The surface covered by this binder lay across several helices of the acyl carrier protein from Rhodoblastus and a neighboring loop. It was largely hydrophobic, with acidic and polar side chains among the nonpolar ones. The binder was a nanobody (VHH) of 114 residues.

Target sequence: MTSVPNDQQAMIDEILDVIATEGMIPRDKLQDEATIESLGLKSIDLVMILTAIEEKFDVYIPMDGSFQEAKDLKGLVEAISDHILKEKTAK

Starting nanobody: QVQLVESGGGLVQAEGSLRLSCLVSGDLFAYGAVGWYRQAPGKQREFVARILRDGTTTYADSVRGRFTISKDNSKKTLYLQMGSLQPEDTAVYYCRLDFFFLYWGQGTQVTVSS

A model of the two together, with the target as the first chain:
Amino acid sequence: MTSVPNDQQAMIDEILDVIATEGMIPRDKLQDEATIESLGLKSIDLVMILTAIEEKFDVYIPMDGSFQEAKDLKGLVEAISDHILKEKTAK
Amino acid sequence: QVQLVESGGGLVQAEGSLRLSCLVSGDLFAYGAVGWYRQAPGKQREFVARILRDGTTTYADSVRGRFTISKDNSKKTLYLQMGSLQPEDTAVYYCRLDFFFLYWGQGTQVTVSS
């Protein structure tokens, strides 16, 4: 609901680019209300997306219950970006 | 097509031990978090233990010190070593894999007699 800082928005855009590339999804289909289901992403796509994000940002992203609480793509990408920013700050 | 199959449940006397296993088919075992949940009759399903992809473990307070979670990625198998069992541990124990979705097993019954 609240707006994100400009540096976080740039990271969100980079994450969306990875999703579009690894998921083979046109970038304009990555709307805020999209879901993993509505985009047709399969388990292998999600593995490729996760590993590509981890490689691009040099971070570890645990798949515990905290990320599954997101209701849509916007919430998921924001949670991922928050995690990445915390990891980069801790370095 | 992820399938989780629990085994190792049974009847055991108080203060006894059991080891549960959960075999996970498909390609997600190495990438997700895997854990155990349990449900006693008439109660809500509750968290027992979880192990993350990097090996970090978390336990419910009620089982800490008595239960040990572990996994073997080469066998795609999750384990729960249960010691010092009490009647209150009686429940159906469920295996769960967490990735972008949650995947549940069918459960295995553990009954601890006094």

Every structure and every effect on binding described here was predicted by computer, and none was measured. Numbering runs sequentially along each chain rather than by an antibody scheme. All substitutions were in the binder, and each step was built on the current lead, initially the starting design.

In the starting model, the binder's CDR3 laid Phe99, Phe100, Phe101 and Leu102 against the target. CDR1 touched the target helix bearing Ser43 and Val47, while CDR2 met target Glu54, Tyr60 and Asp64.

The first step changed Ala33 to Val in CDR1 and Asp98 to Glu in CDR3. Both original residues grazed target Met63 and Asp64, and Asp98 also brushed target Gly65 and Gln68. The variant underperformed badly in silico and yielded no reliable bound structure. Both replacements were larger, so crowding against the target loop was a plausible cause.

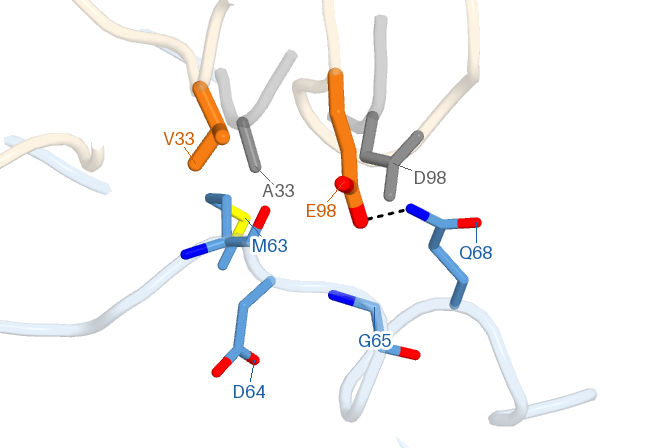
Asp98 to Glu and Ala33 to Val near target Met63, Asp64, Gly65 and Gln68, with old side chains in gray, new ones in orange and target residues in blue. Only one of the repeated predictions is pictured each time, with dashes for its possible hydrogen bonds; a bond that most other predictions lack is treated as absent in the text.

Next came Gly32 to Trp in CDR1 and Phe99 to Met. Gly32 had no stable contact, whereas Phe99 lay against target Leu46, Val47, Leu50 and Met63 and made a backbone hydrogen bond to target Gln68. This pair also underperformed by a wide margin, and the binder could not be placed with confidence. Flexible methionine may have replaced a flat ring poorly, or tryptophan may have distorted CDR1.

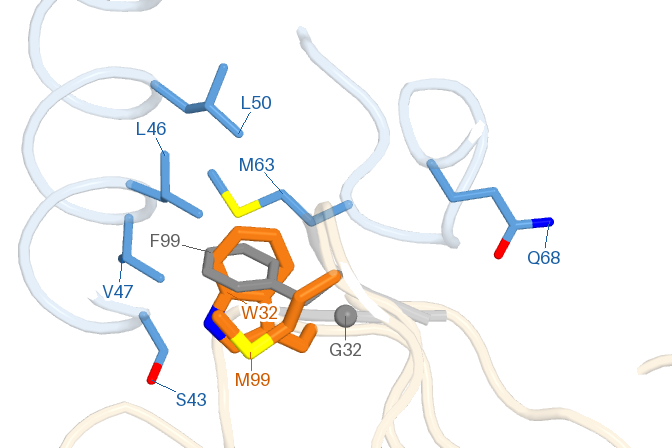
Phe99 to Met and Gly32 to Trp, with target Leu46, Val47, Leu50 and Met63.

Step three combined Phe100 to Leu with Tyr103 to His, both in CDR3. Phe100 nestled among target Ile36, Leu46, Met63 and Leu76, while Tyr103 made no lasting contact. The design fell far short in silico, with no dependable pose. Leucine kept the hydrophobic character but perhaps lacked the ring's size and shape.

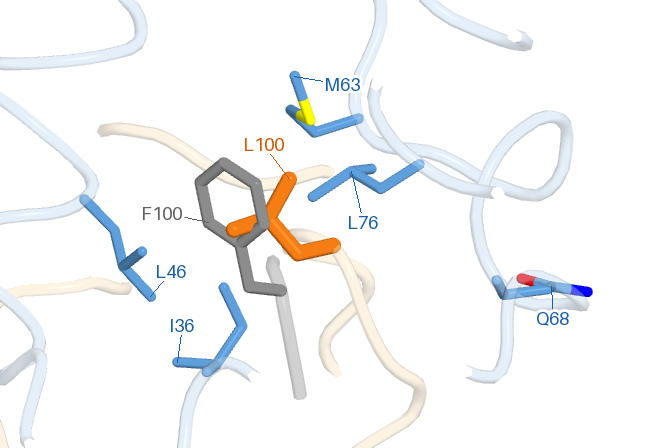
Phe100 to Leu beside target Ile36, Leu46, Met63 and Leu76.

Ala30 to Gly and Val34 to Leu altered CDR1 positions that had no steady hold on the target. The variant performed on a par with the current lead in silico and was not adopted. Neither new residue engaged the target, which probably explained the tolerance. Binder Arg53 gained a hydrogen bond to the backbone of target Ile61, without evident benefit.

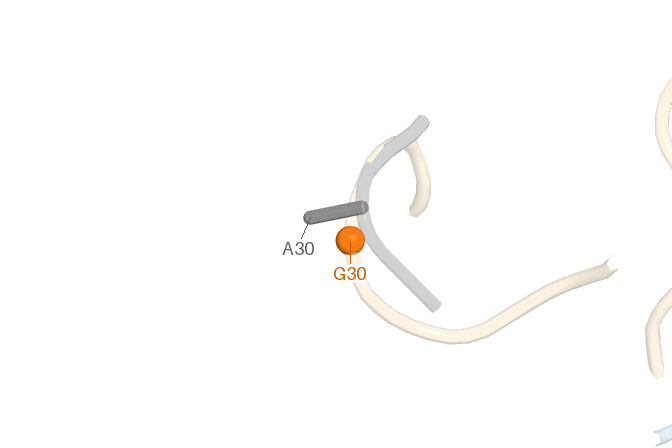
Ala30 to Gly, with no target residue near enough to be drawn.

Step five changed Phe99 to Lys and Phe100 to Ile, replacing the adjacent rings that shared target Leu46 and Met63. Severe underperformance followed, and the prediction settled on no credible complex. Burying a charge among nonpolar side chains is costly, which made lysine a natural suspect, although isoleucine may also have fitted poorly.

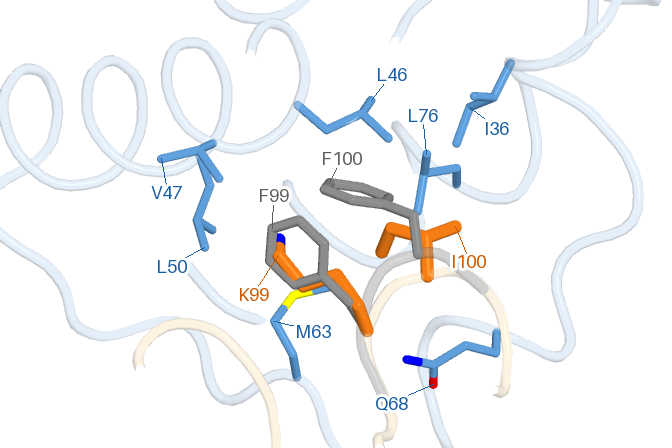
Phe100 to Ile and Phe99 to Lys, overlaid on the earlier pose, with target Ile36, Leu46, Leu50 and Met63.

Phe99 to Tyr added a hydroxyl to the ring facing target Leu46 and Leu50, and Tyr103 to Ile changed a residue outside the contact area. In silico the pair greatly underperformed, leaving the binding mode uncertain. The hydroxyl may have found neither room nor a partner, or Tyr103 may have mattered to the shape of CDR3.

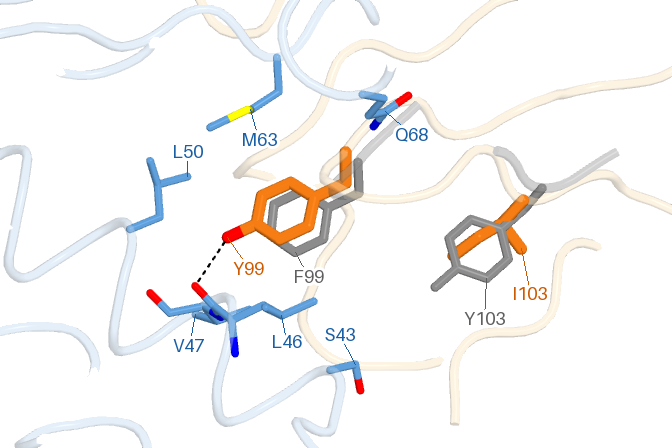
Phe99 to Tyr and Tyr103 to Ile, with target Leu46, Val47, Leu50 and Met63.

Step seven paired Tyr31 to Trp in CDR1 with Asp98 to Asn. Tyr31 rested on target Val47, and Asp98 skimmed the target loop around Asp64. This design outperformed the starting one in silico and became the current lead, so both substitutions were carried forward. Trp31 reached target Thr51 as well as Val47. Asn98 only grazed target Gln68, and binder Phe99 lost its backbone hydrogen bond to that residue. The broader ring may have covered the helix better, and removing a negative charge near target Asp64 may have eased repulsion, but the contributions could not be separated.

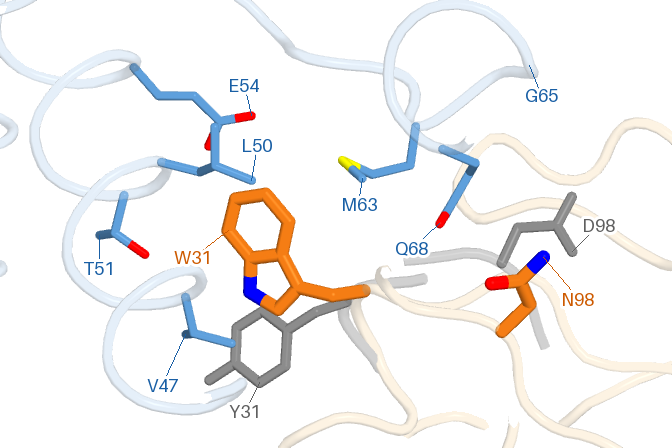
Tyr31 to Trp and Asp98 to Asn, with target Val47, Thr51, Met63 and Gln68.

The following step introduced Leu28 to Met in CDR1 and Arg53 to Phe in CDR2. Leu28 touched target Ser43, while Arg53 formed a salt bridge with target Glu54 and leaned on target Tyr60. The result heavily underperformed the new lead and gave no trustworthy structure. Phenylalanine could not pair with glutamate, which was a likely source of the loss.

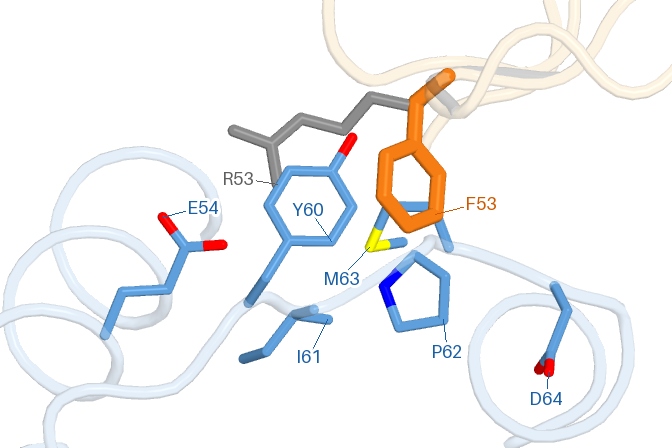
Arg53 to Phe, overlaid on the earlier pose, near target Glu54 and Tyr60.

Arg53 to Lys, made together with Tyr103 to His, kept a positive charge at the position bridging to target Glu54 and changed a tyrosine that lay off the interface. The variant underperformed sharply in silico, with no convincing placement. Charge alone may not have sufficed, since arginine reaches farther and its flat guanidinium group can lie against an aromatic ring. His103 could also have been responsible.

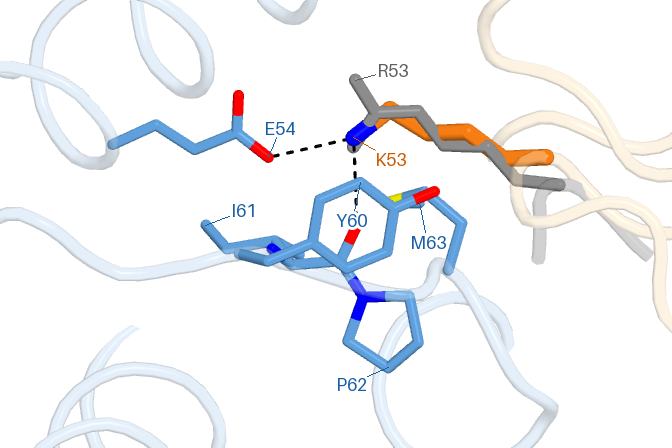
Arg53 to Lys beside target Glu54, Tyr60 and Ile61.

Step ten made Arg53 to Leu and Asn98 to His, replacing the partner of target Glu54 and a residue in light contact with target Gln68. Again the design underperformed by a long way, and its pose was unresolved. Leucine could not form the salt bridge, and histidine may have been too bulky beside the target loop.

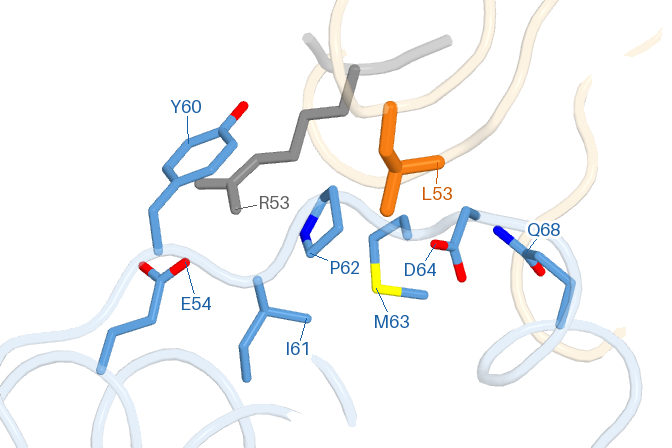
Arg53 to Leu, overlaid on the earlier pose, with target Glu54, Tyr60 and Asp64.

Phe99 to Ile then came with Tyr103 to Thr. Of the original pair, only Phe99 engaged the target, at Leu46, Val47, Leu50 and Met63. The current lead far outperformed this variant in silico, and no firm complex emerged. Isoleucine, branched close to the backbone, probably could not span that patch as the ring had.

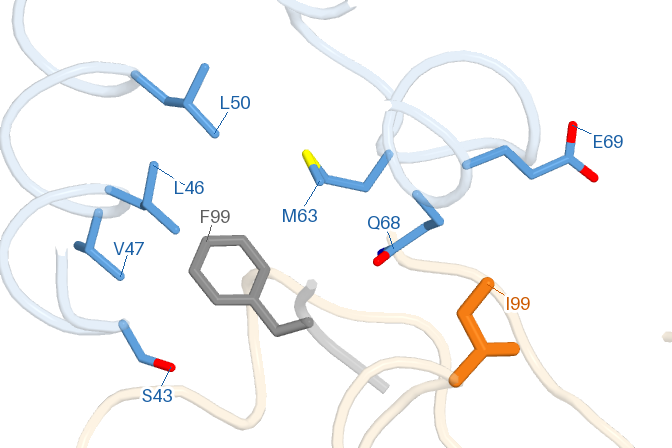
Phe99 to Ile, overlaid on the earlier pose, among target Leu46, Val47, Leu50 and Met63.

Step twelve changed Leu28 to Ile, beside target Ser43, and Phe101 to Asn, where the ring lay on target Ile36. The pair underperformed drastically and produced no reliable pose. A polar amide would have been poor cover for an isoleucine, though the altered branching at binder position 28 may have contributed.

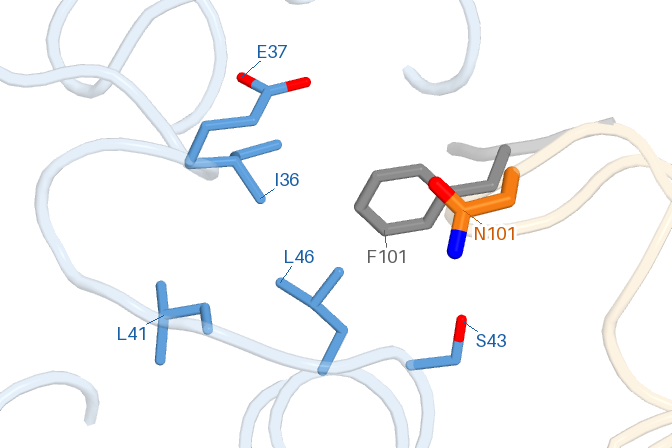
Phe101 to Asn, overlaid on the earlier pose, near target Ile36 and Glu37.

Phe99 to Gly removed the side chain covering target Leu46, Val47, Leu50 and Met63, while Tyr103 to Phe trimmed a hydroxyl away from the interface. This design lagged far behind in silico and could not be positioned with any certainty. Glycine, which would both empty the site and loosen CDR3, seemed the likelier cause.

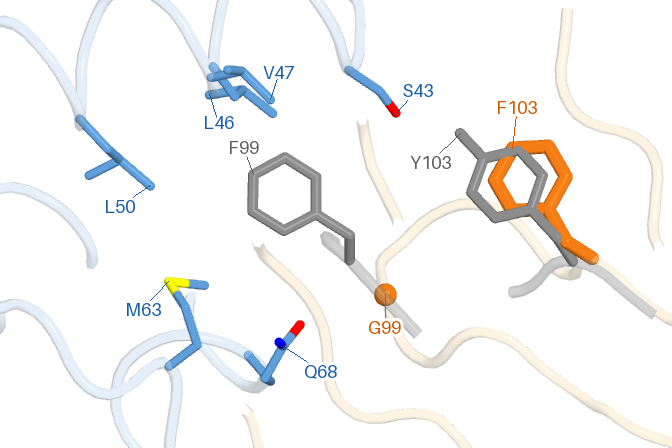
Phe99 to Gly and Tyr103 to Phe, overlaid on the earlier pose, with target Leu46, Leu50 and Met63.

In step fourteen, Trp31 to Tyr restored the original residue where tryptophan covered target Val47 and Thr51, and Phe101 to Arg placed a charge by target Ile36. The combination underperformed steeply, without a well-defined complex. Tyr31 had supported a pose in the starting design, so suspicion fell mainly on arginine against a hydrophobic partner, despite the nearby target Glu37.

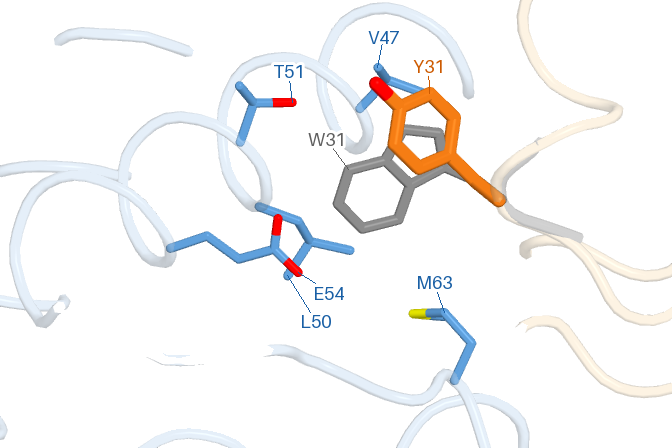
Trp31 to Tyr, overlaid on the earlier pose, with target Val47, Leu50 and Thr51.

Trp31 to Thr and Asn98 to Thr put the same small, branched residue at a position contacting target Val47 and Thr51 and at one brushing target Gln68. The outcome was a large drop in silico, with no credible docking. Threonine probably left the target helix uncovered, and its branch may have been awkward at the CDR3 position.

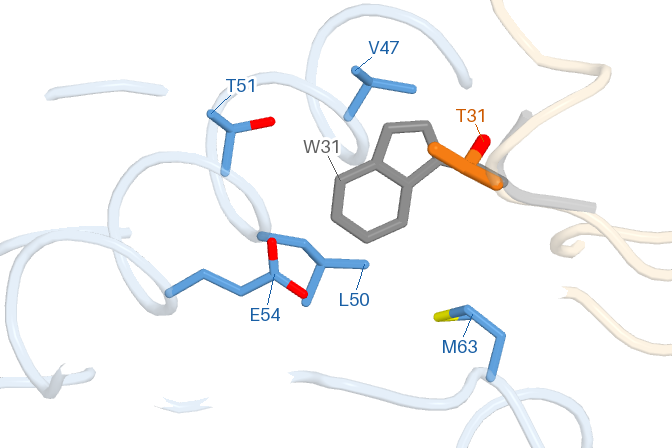
Trp31 to Thr, overlaid on the earlier pose, near target Val47, Thr51 and Glu54.

Step sixteen combined Phe99 to Val with Phe100 to Leu. In the current lead, Phe99 spanned target Leu46, Val47, Leu50 and Met63, and Phe100 met target Leu46, Met63 and Leu76. The variant strongly underperformed in silico, although it did yield a pose. Val99 only just reached target Leu46 and Met63, while Leu100 sat against target Leu46, Ile49, Leu50 and Leu76. Binder Trp31 also lost target Thr51. The smaller side chains apparently could not fill the space occupied by the rings.

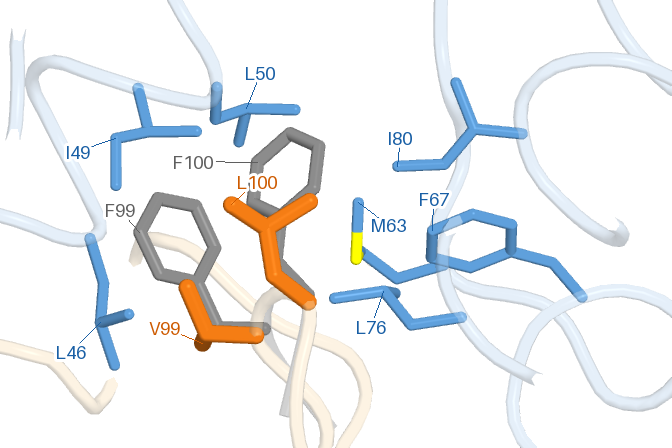
Phe100 to Leu and Phe99 to Val, with the old binder overlaid on the new pose, among target Leu46, Ile49, Leu50, Met63 and Leu76.

Asp54 to Tyr in CDR2 replaced a residue resting on target Tyr60, and Phe99 to Trp enlarged the ring over target Leu46 and Leu50. Together they underperformed by a wide margin, and no dependable structure resulted. Either larger side chain might have clashed. With the smaller and more polar replacements of Phe99 also faring poorly, the pattern suggested a site closely matched to phenylalanine.

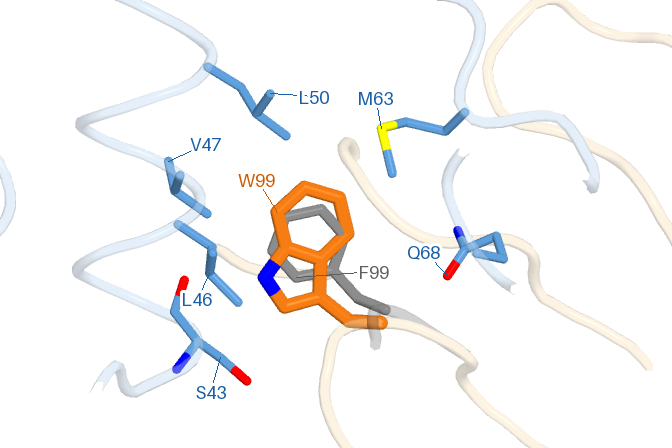
Phe99 to Trp, overlaid on the earlier pose, with target Leu46, Val47, Leu50 and Met63.

Step eighteen joined Arg53 to Leu, at the salt bridge with target Glu54, to Phe100 to Trp, amid target Leu46, Met63 and Leu76. The design underperformed badly in silico and had no reliable orientation on the target. The lost charge pair, an overfilled hydrophobic site, or both could have accounted for this.

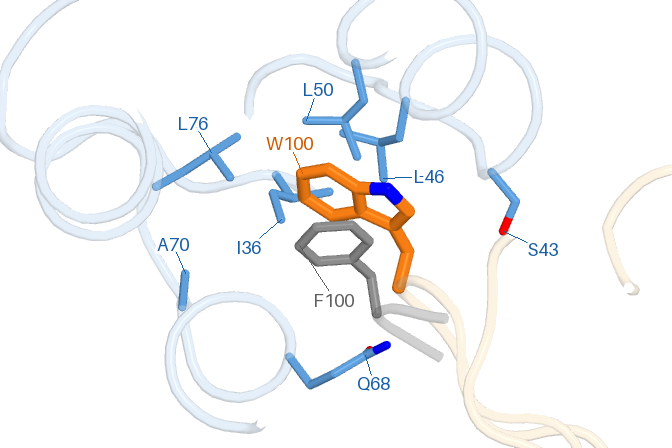
Phe100 to Trp, overlaid on the earlier pose, near target Ile36, Leu46, Leu50 and Leu76.

Asn98 to Ala and Phe101 to Leu replaced the amide grazing target Gln68 and the ring lying on target Ile36. This variant greatly outperformed the current lead in silico and took its place. Ala98 lightly touched target Met63, Asp64 and Gly65, and Leu101 lay against target Ile36 and Glu37. Binder Arg96 gained a hydrogen bond to the backbone of target Asp64, and binder Phe99 recovered its backbone bond to target Gln68. A small, neutral side chain may have let CDR3 settle closer to the target loop while leucine preserved the hydrophobic contact, but neither substitution was tested alone.

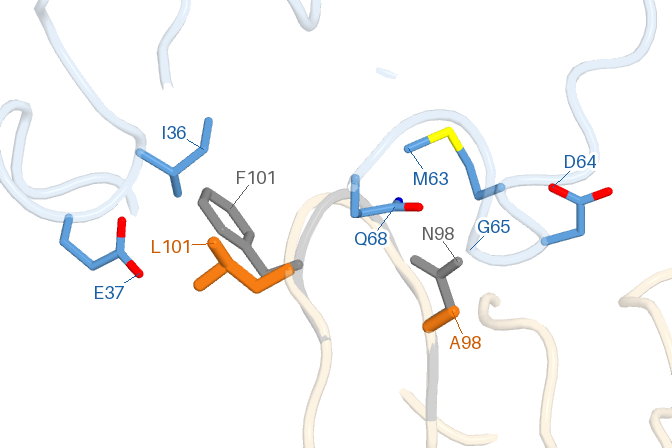
Phe101 to Leu and Asn98 to Ala, with the old binder overlaid on the new pose, near target Ile36, Glu37, Met63, Asp64 and Gly65.

That design was the best overall. It carried Tyr31 to Trp, Asp98 to Ala and Phe101 to Leu relative to the start, which it far outperformed in silico, and its interface was predicted with confidence.

Final nanobody: QVQLVESGGGLVQAEGSLRLSCLVSGDLFAWGAVGWYRQAPGKQREFVARILRDGTTTYADSVRGRFTISKDNSKKTLYLQMGSLQPEDTAVYYCRLAFFLLYWGQGTQVTVSS

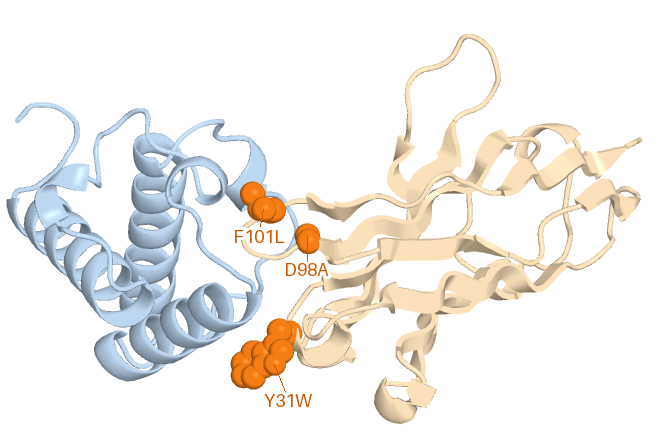
The final complex, with the target in pale blue, the binder in pale orange and the side chains that differ from the start as orange spheres.

Because substitutions always came in pairs, the preferences at single positions remained inferences. The predictions favored a hydrophobic core of binder Phe99 and Phe100 against target Ile36, Leu46, Val47, Ile49, Leu50, Met63 and Leu76. Around it, they favored a large aromatic at binder position 31 over target Val47, and a nonpolar residue such as leucine at binder position 101 against target Ile36.

On the polar side, the predictions favored binder Arg53, which in the final model paired with target Glu54, lay on target Tyr60 and bonded to the backbone of target Ile61. They also favored a small, uncharged residue at binder position 98, in a design where binder Arg96 and Phe99 made hydrogen bonds to target Asp64 and Gln68. The changes to avoid, judging by these models, were replacing either core phenylalanine or Arg53, putting a polar or charged side chain at position 101, and adding bulk or negative charge beside the target loop around Asp64.